Substitutions in an antibody against a Fusobacteriales protein

The target is the hybrid cluster protein-associated redox disulfide domain-containing protein from Fusobacteriales.

Target sequence: MVTKDMNILEAAQKYPVITTIFKKYGLGCIGCMVAAGETLGEGLEAHGLNADAVVAEINKLIEEENK

Starting antibody Fv, numbered sequentially along each chain: VH: EVQLVESGGGLVQPGGSLRLSCAASGFNFDEAQMNWVRQAPGKGLEWVGEITSTIRRGTTHYAESVKGRFTISRDDSKNSLYLQMNSLKTEDTAVYYCARDGGYGDEETGELQEGMPWGQGTTVTVSS VL: DIVMTQTPLSLSVTPGQPASISCKSSQSEDEDFLPEYLNWVLQKPGQSPQRLIYEASNRDSGVPDRFSGSGSGTDFTLKISRVEAEDVGVYYCMQDFSGWTFGQGTKLEIK

Predicted structure:
Amino acid sequence: MVTKDMNILEAAQKYPVITTIFKKYGLGCIGCMVAAGETLGEGLEAHGLNADAVVAEINKLIEEENK
Amino acid sequence: EVQLVESGGGLVQPGGSLRLSCAASGFNFDEAQMNWVRQAPGKGLEWVGEITSTIRRGTTHYAESVKGRFTISRDDSKNSLYLQMNSLKTEDTAVYYCARDGGYGDEETGELQEGMPWGQGTTVTVSS
Amino acid sequence: DIVMTQTPLSLSVTPGQPASISCKSSQSEDEDFLPEYLNWVLQKPGQSPQRLIYEASNRDSGVPDRFSGSGSGTDFTLKISRVEAEDVGVYYCMQDFSGWTFGQGTKLEIK
Repeated sequence: MVTKDMNILEAAQKYPVITTIFKKYGLGCIGCMVAAGETLGEGLEAHGLNADAVVAEINKLIEEENK
Repeated sequence: EVQLVESGGGLVQPGGSLRLSCAASGFNFDEAQMNWVRQAPGKGLEWVGEITSTIRRGTTHYAESVKGRFTISRDDSKNSLYLQMNSLKTEDTAVYYCARDGGYGDEETGELQEGMPWGQGTTVTVSS
Repeated sequence: DIVMTQTPLSLSVTPGQPASISCKSSQSEDEDFLPEYLNWVLQKPGQSPQRLIYEASNRDSGVPDRFSGSGSGTDFTLKISRVEAEDVGVYYCMQDFSGWTFGQGTKLEIK
């Protein structure tokens, strides 16, 4: 499970499948967000996304990967 | 059919300015992240910069070598990407390509996750 | 700043023989480069670049299965199991994690 307060890099390293969601939504320069120390929520909202909705989508994908 | 066509290249003196265009067709340009890449004569590929879709706030990032001199913009109503180049140097001499960012996509939808299309390039020569 | 270093820079191969190209990131093993952002790109003579491999190991549509990618951490490899004449060109590894960064390129020629 991830939360919107989680560090972006930590989340992506623990759950590599999250990068599918980052690419689906066309998030620019993930490394720039990482260098700025952004949380998952901060990066999503900076790109005009609803952080709670996207985090829920990510967690659903993580659960599906564990089956 | 996906197509990207660059234009606006030419000969310009050091210190001058030039604006490149990239006309896109065959995909939903307004949803795409776009890139500029250049290739100096006889050299490898060098990334110039990116711009996210307008829905993702049109955020731009640039290679250090062009930061402050080049500006990427887009006009979704014309399916067009632009590169404004100011304060040009002889080192900026290259073929300039536009490229759509590659999609890796949601396998459930099957949308827009094929390839990383590139244009044919336009040549910029910066010389006295 | 990420630097991608390819070896060899030039490769001459007899048709039907294998080829292997290495790509190393300048970041250490503990650094934040993710293999999900490692790509391989081919530029055939006189053509625009085309992507072959994304996410370190996935072939793009239409890429022959004689091409394979692998790697982890900072070390990545592109392999061609049996080189054909149509494979000539310059191969670049490329990261798209933090902007795009290309390796120097590896020129593949037929011996």

None of these antibodies has been made or tested, and all structures and binding effects are predictions.

Would heavy Arg56→Ser with light Tyr37→Arg strengthen the grip? In the starting design, the first parent, the arginine hydrogen-bonds to the backbone of target Tyr25 and lies against Tyr25, His47 and Leu49, while the tyrosine touches target Thr19, Lys23 and Ile30.

No, predicted binding is far weaker, and the parent stays. The variant cannot be placed reliably on the target. Serine may be too short, and the new arginine may repel target Lys23.

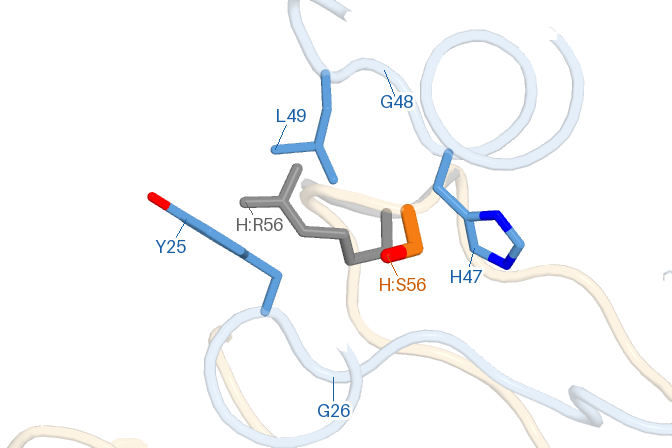
Heavy Arg56→Ser laid onto the parent's pose, with the old side chain gray, the new one orange, and target residues including Tyr25, His47 and Leu49 blue. Each close-up shows one of several predicted models, with close polar atoms joined by dashes; only those that persist from model to model count as bonds in the text.

Is light Ser98→Ala affinity-enhancing, affinity-reducing or neutral? The serine only grazes target Cys29, Gly31 and Cys32.

It is predicted to be neutral and is not kept. Alanine rests against target Gly31, and the serine hydroxyl appears dispensable.

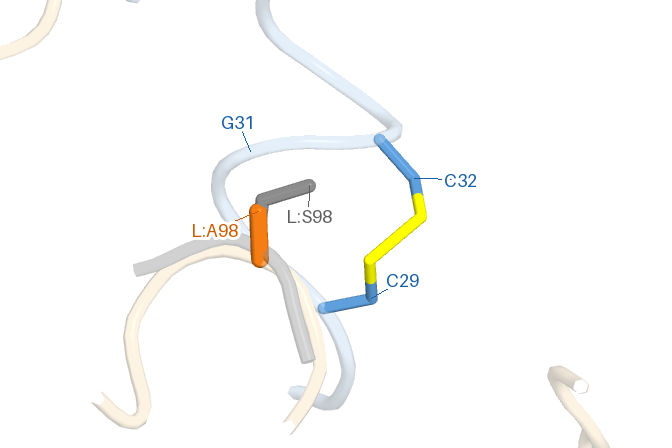
Light Ser98→Ala beside target Cys29, Gly31 and Cys32.

Where does heavy Arg56→Tyr with light Leu34→Val stand relative to the parent? The arginine engages target Tyr25, His47 and Leu49, whereas the leucine just brushes target Ala12 and Gln13.

It falls far behind in predicted binding and is dropped. No dependable model of the complex emerges. Both variants that replace heavy Arg56 fare badly, suggesting that its flexible reach and hydrogen bonding matter, although neither changes it alone.

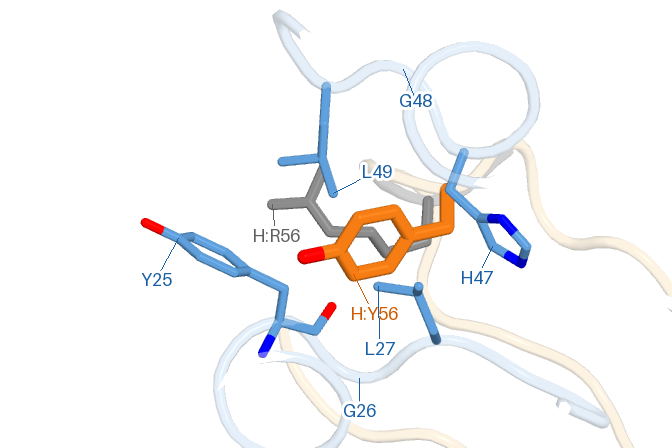
Heavy Arg56→Tyr laid onto the parent's pose near target Tyr25, His47 and Leu49.

Can I order heavy Ile55→Lys without losing binding? The isoleucine makes only glancing contact with target His47.

Yes, binding is predicted to improve, and this becomes the parent. Lysine merely skims target His47 and Gly48, so its own contacts do not explain the gain. The benefit may be indirect: heavy Gly105 gains a backbone hydrogen bond with target Lys24, and heavy Glu107 settles against target Tyr25.

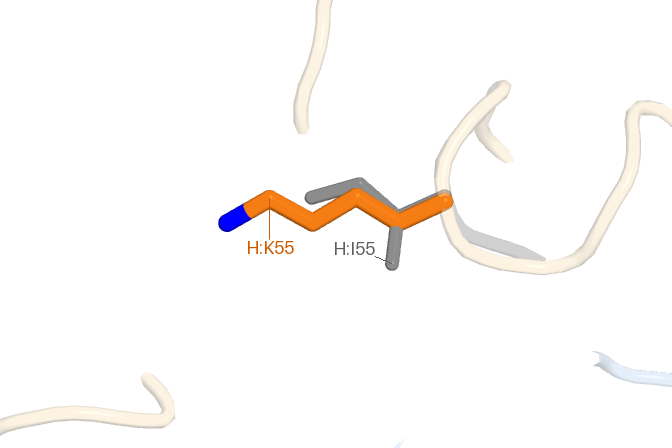
Heavy Ile55→Lys, with no target residue close enough to be drawn.

Should I worry about what light Tyr37→Ala does to binding? In this parent, the ring lies against target Thr19 and Lys23.

Yes, binding is predicted to worsen, so tyrosine stays. Alanine scarcely reaches target Lys23, and heavy Glu50 loses its hydrogen bond to target Cys29. Contacts gained elsewhere apparently cannot replace the ring's broad packing surface.

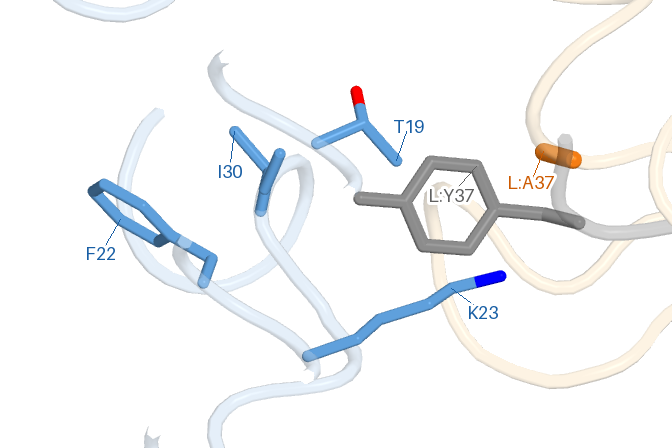
Light Tyr37→Ala beside target Thr19, Phe22, Lys23 and Ile30.

Would heavy Gly103→Met with light Phe97→Leu tighten the hold? The glycine brushes target Lys23 and Lys24. The phenylalanine covers target Ile30 and Gly31 and pairs with them through backbone hydrogen bonds.

No, the modelled hold is much weaker, and the parent stands. Methionine finds no lasting contact, while leucine keeps the backbone bonds but packs only against target Ile30. Lost aromatic surface or crowding at the former glycine could be responsible.

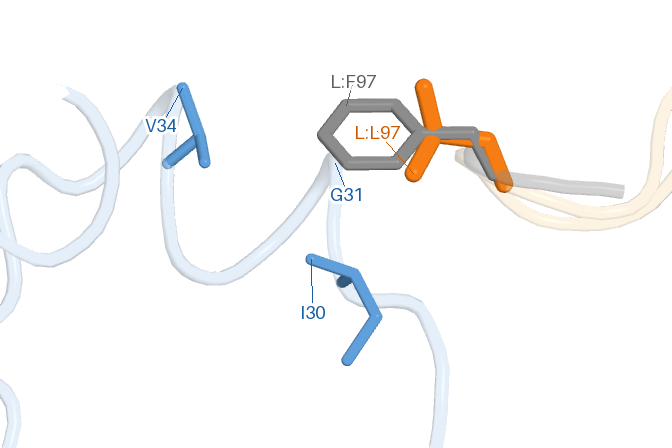
Light Phe97→Leu beside target Ile30, Gly31 and Val34.

Does heavy Arg57→Gly with heavy Gly105→Trp raise affinity, lower it or leave it alone? The arginine rests on target His47 and Gly48, and the glycine's backbone hydrogen-bonds to that of target Lys23 and Lys24.

It lowers predicted affinity sharply and is set aside. The new glycine hardly reaches target His47, and tryptophan leans on target Lys24 without the backbone bonds. Heavy Arg56 also loses its bond to target His47, so both heavy loops probably suffer.

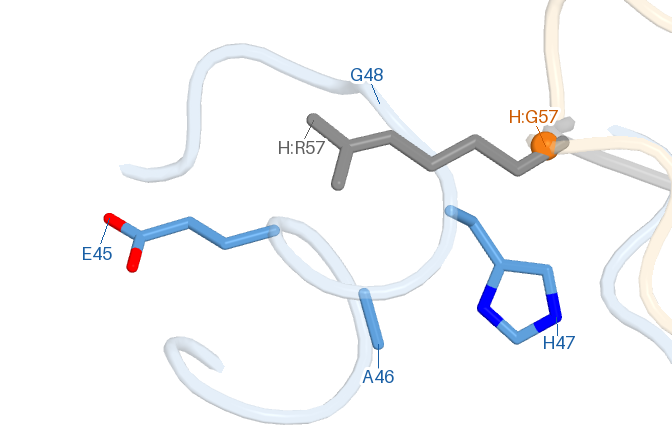
Heavy Arg57→Gly beside target Glu45, Ala46, His47 and Gly48.

How does heavy Glu50→Thr with light Glu29→His compare with the parent? Heavy Glu50 touches target Gly28 and Cys29 and hydrogen-bonds to the latter's backbone. Light Glu29 bonds to target Gln13 through its own backbone.

It trails in predicted binding and is not kept. Histidine preserves the bond to target Gln13, but threonine makes no stable contact, and heavy Arg56 and Gly105 lose hydrogen bonds. Shortening heavy Glu50 seems the likelier cause, though the pair leaves that open.

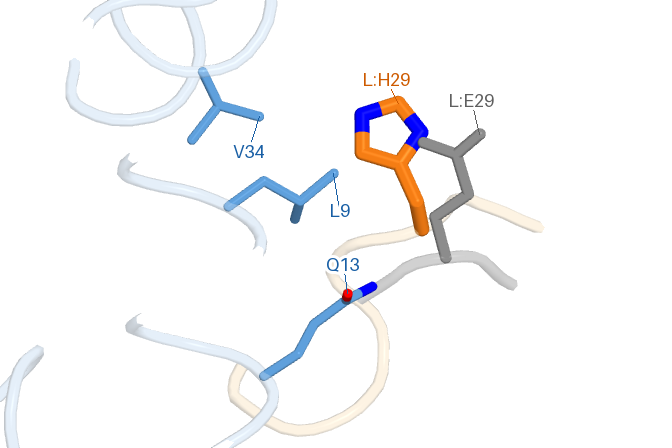
Light Glu29→His beside target Leu9, Gln13 and Val34.

Can I combine heavy Arg57→Gly with heavy Glu107→Asp and keep binding? The arginine contacts target His47 and Gly48, and the glutamate lies against target Tyr25.

No, binding is expected to drop steeply, so the parent remains. The modelled placement is too uncertain to show contacts. Removing the heavy Arg57 side chain again accompanies a large loss, which casts suspicion on it, although the shorter aspartate may contribute.

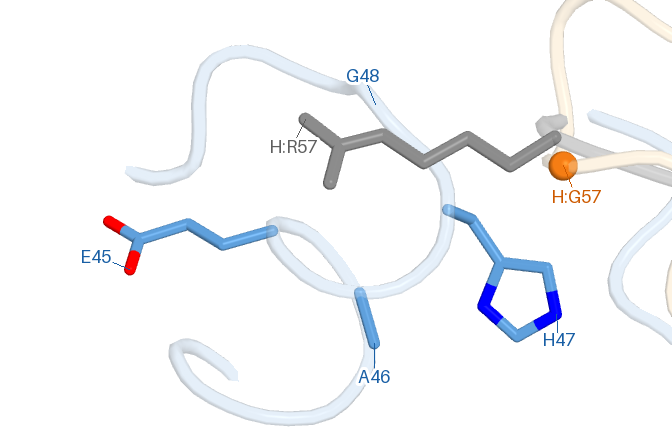
Heavy Arg57→Gly with target residues Glu45 through Gly48.

Is light Phe33→Leu with light Glu36→Leu any cause for concern? The phenylalanine touches target Ala12, Gln13, Pro16 and Thr19. The glutamate meets target Thr19, and its backbone bonds to Lys23.

No, predicted binding is about the same, and the parent is retained. Light Leu33 contacts target Leu9, Ala12 and Gln13, while light Leu36 adds target Pro16 to the glutamate's contacts. Leucines seem acceptable on this helical surface, though gains may be offsetting losses, such as the packing that heavy Glu50 gives up.

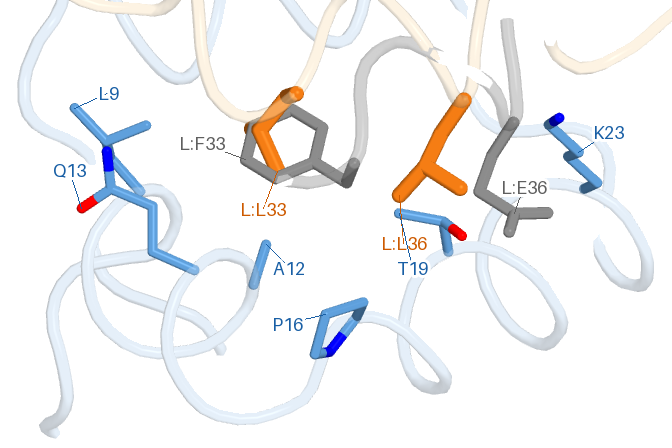
Light Phe33→Leu and Glu36→Leu beside target Leu9, Ala12, Gln13, Pro16, Thr19 and Lys23.

Would light Glu55→Asp strengthen the grip? The glutamate forms a salt bridge with target Lys23.

No, computed binding stays roughly where it was, and glutamate is kept. Aspartate makes the same bridge, probably because the flexible lysine can accommodate a shorter partner.

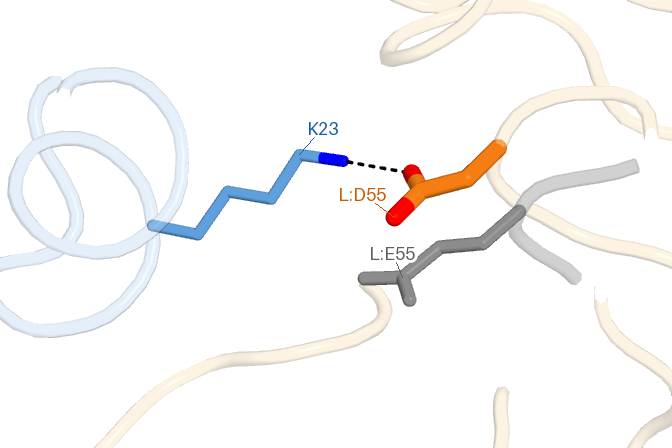
Light Glu55→Asp beside target Lys23.

How should light Asp30→Tyr with light Asp32→Asn be classed for affinity? Light Asp30 has no consistent contact, and light Asp32 only grazes target Gln13 and Pro16.

It is predicted to be strongly affinity-enhancing and becomes the parent. Tyrosine lies against target Leu9, and asparagine hydrogen-bonds to the backbone of target Gln13. Nearby, light Glu36 gains a hydrogen bond to target Thr20, and light Tyr37 bonds to target Thr19. Either substitution could help, since a ring can cover a hydrophobic leucine and an amide can donate a hydrogen bond where a carboxylate cannot.

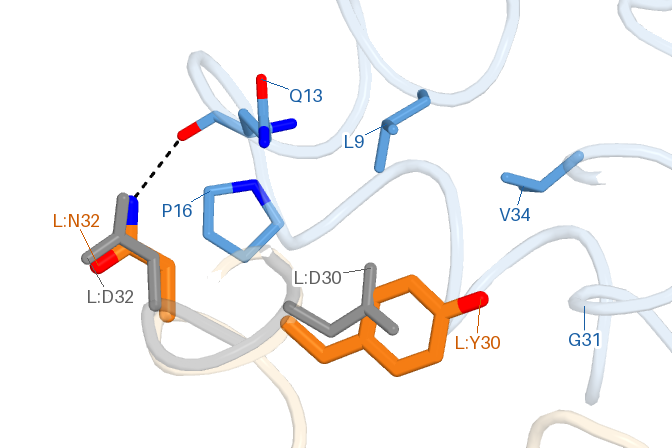
Light Asp30→Tyr and Asp32→Asn near target Leu9, Gln13 and Pro16.

Where does light Phe33→Met stand against this parent? The ring now rests on target Ala12 and Thr19.

It comes out behind in predicted binding, so phenylalanine stays. Methionine retains only target Ala12, and the new hydrogen bonds from light Glu36 and Tyr37 disappear. A flexible side chain may brace the loop less well, although the earlier leucine variant suggests a ring is not essential.

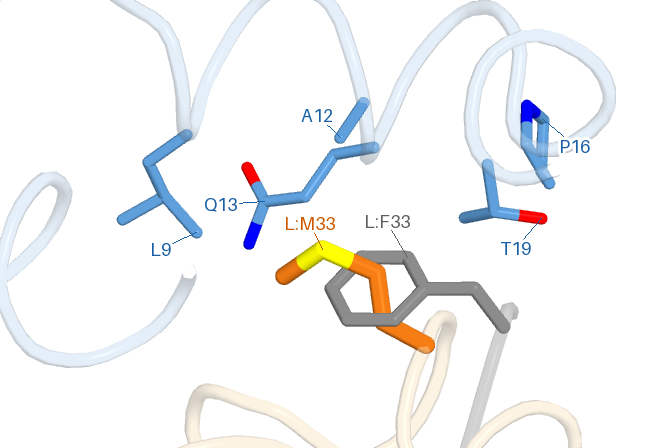
Light Phe33→Met near target Leu9, Ala12 and Thr19.

Can I order heavy Gln33→Tyr with heavy Arg57→His without giving up binding? The glutamine hydrogen-bonds to the backbone of target Gly28, and the arginine lies over target His47 and Gly48.

No, predicted binding falls greatly, and neither is kept. Tyrosine touches target Gly26 and bonds to its backbone. Histidine bonds to the backbone of target Ala46 and touches Gly48, but no longer packs against His47. Light-chain bonds to target Thr19 and Thr20 also vanish. Losing the arginine is again a plausible cause, as is the tyrosine's bulk.

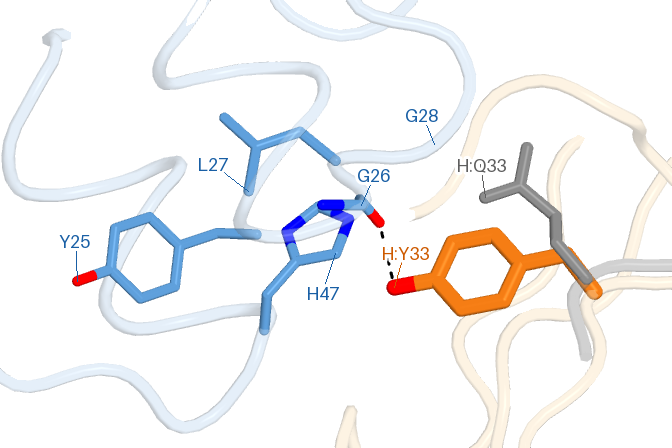
Heavy Gln33→Tyr near target Gly26, Leu27 and Gly28.

Should I be uneasy about light Phe97→Leu with light Gly99→Phe? In this parent, light Phe97 contacts target Thr19, Ile30, Gly31 and Val34, while the glycine skims target Cys29.

Yes, binding is predicted to worsen greatly, and the parent stays. Leucine keeps the backbone pairing but again packs only against target Ile30. The new phenylalanine reaches target Cys29 and Cys32, while heavy Glu50 loses its hold on target Gly28 and Cys29. The added ring may displace that glutamate, compounding leucine's poorer coverage.

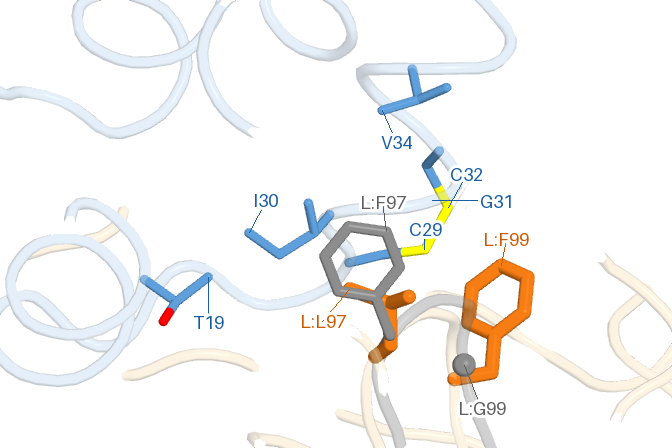
Light Phe97→Leu and Gly99→Phe near target Cys29, Ile30, Gly31 and Cys32.

Would heavy Arg56→Gln with light Asp96→Val improve the grip? The arginine bonds to the backbones of target Tyr25 and His47 and lies against His47 and Leu49. The aspartate has no persistent target contact.

No, the predicted grip weakens, and both are dropped. Glutamine keeps the bond to target Tyr25 and the packing against His47, but loses the His47 bond and Leu49, probably for lack of reach. Valine also makes no lasting contact, though it could act indirectly.

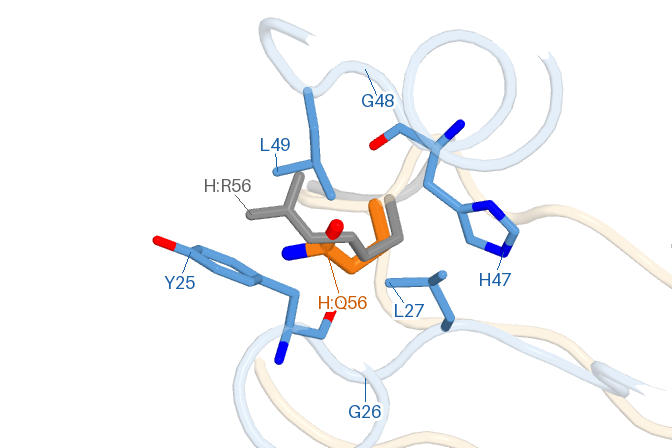
Heavy Arg56→Gln near target Tyr25, His47 and Leu49.

Is heavy Gln33→Val with light Glu36→Phe affinity-enhancing, affinity-reducing or neutral? The glutamine hydrogen-bonds to the backbone of target Gly28, and the glutamate to target Thr20.

It is predicted to be affinity-enhancing, and both are carried forward. Valine sits against target Gly26, while phenylalanine covers target Pro16 and bonds through its backbone to Lys23. Light Glu29 and Phe33 gain contact with target Leu9, although light Tyr37 loses its bonds to target Thr19. Nonpolar packing may outweigh the lost hydrogen bonds, but neither substitution can be credited alone.

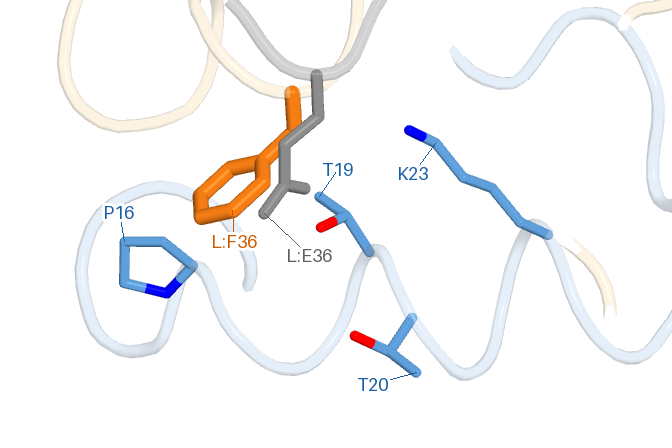
Light Glu36→Phe beside target Pro16, Thr19, Thr20 and Lys23.

Where does heavy Thr52→Lys with heavy Gly105→Glu place relative to the parent? The threonine lightly touches target Gly26, Leu27, Gly28 and His47, and the glycine brushes target Lys23 and Lys24.

It places far behind in predicted binding and is not kept. Lysine presses against target Leu27, Gly28 and His47, bonding to His47 and the Leu27 backbone, and glutamate contacts target Lys24. These added contacts do not explain the loss. Larger side chains may shift the antibody, since some light-chain packing against target Leu9 and Gln13 disappears.

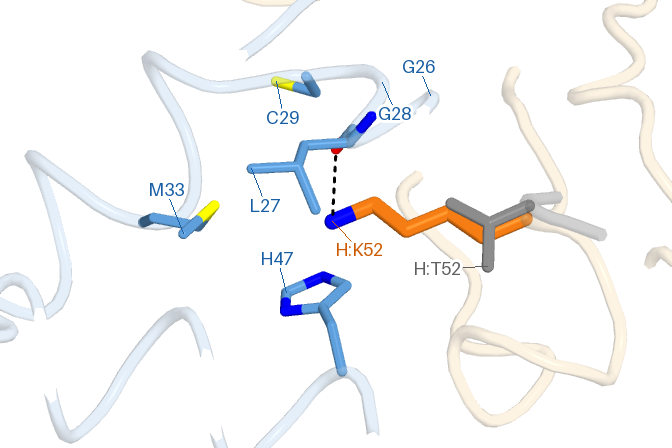
Heavy Thr52→Lys near target Gly26, Leu27, Gly28 and His47.

The best design overall carries heavy Gln33→Val and Ile55→Lys with light Asp30→Tyr, Asp32→Asn and Glu36→Phe. It is predicted to bind far better than the start, and its interface is modelled with confidence.

Its sequence: VH: EVQLVESGGGLVQPGGSLRLSCAASGFNFDEAVMNWVRQAPGKGLEWVGEITSTKRRGTTHYAESVKGRFTISRDDSKNSLYLQMNSLKTEDTAVYYCARDGGYGDEETGELQEGMPWGQGTTVTVSS VL: DIVMTQTPLSLSVTPGQPASISCKSSQSEYENFLPFYLNWVLQKPGQSPQRLIYEASNRDSGVPDRFSGSGSGTDFTLKISRVEAEDVGVYYCMQDFSGWTFGQGTKLEIK

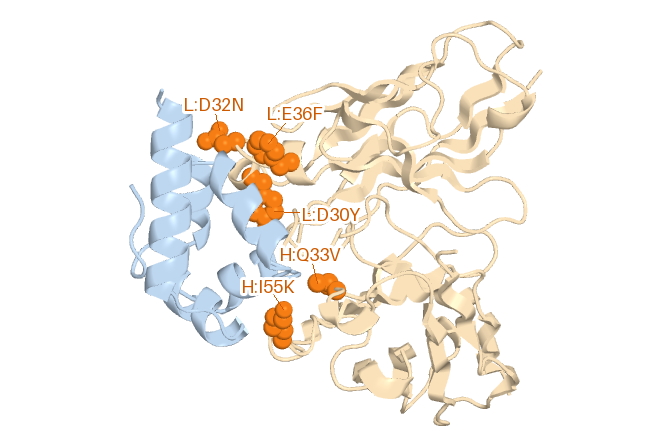
The whole final complex, with the target pale blue, the antibody pale orange and the side chains that differ from the start as orange spheres.

What does this target want from a binder? Along the target surface from Leu9 to Lys23, the predictions favor broad, largely nonpolar side chains: light Tyr30 and Phe33 around target Leu9, light Phe36 over target Pro16, and light Tyr37 against target Thr19 and Lys23. A neutral hydrogen-bond donor at light 32 appears to suit the backbone of target Gln13, and either acidic residue at light 55 can pair with target Lys23.

At the target loop from Gly26 to Cys29 and just beyond it, the predictions favor a compact valine at heavy 33, the reach of heavy Glu50, and the ring of light Phe97 over target Ile30 and Gly31, with heavy His61 lying against target Cys29 and Cys32. Around target His47, they favor long arginines at heavy 56 and 57, with lysine at heavy 55.

The predictions argue against trimming light Tyr37 to alanine or putting methionine at light 33. On the less certain evidence of paired substitutions, they also disfavor replacing either arginine, shrinking heavy Glu50 or light Phe97, and adding bulk at heavy Thr52, Gly103 and Gly105 or light Gly99, even where that creates new contacts.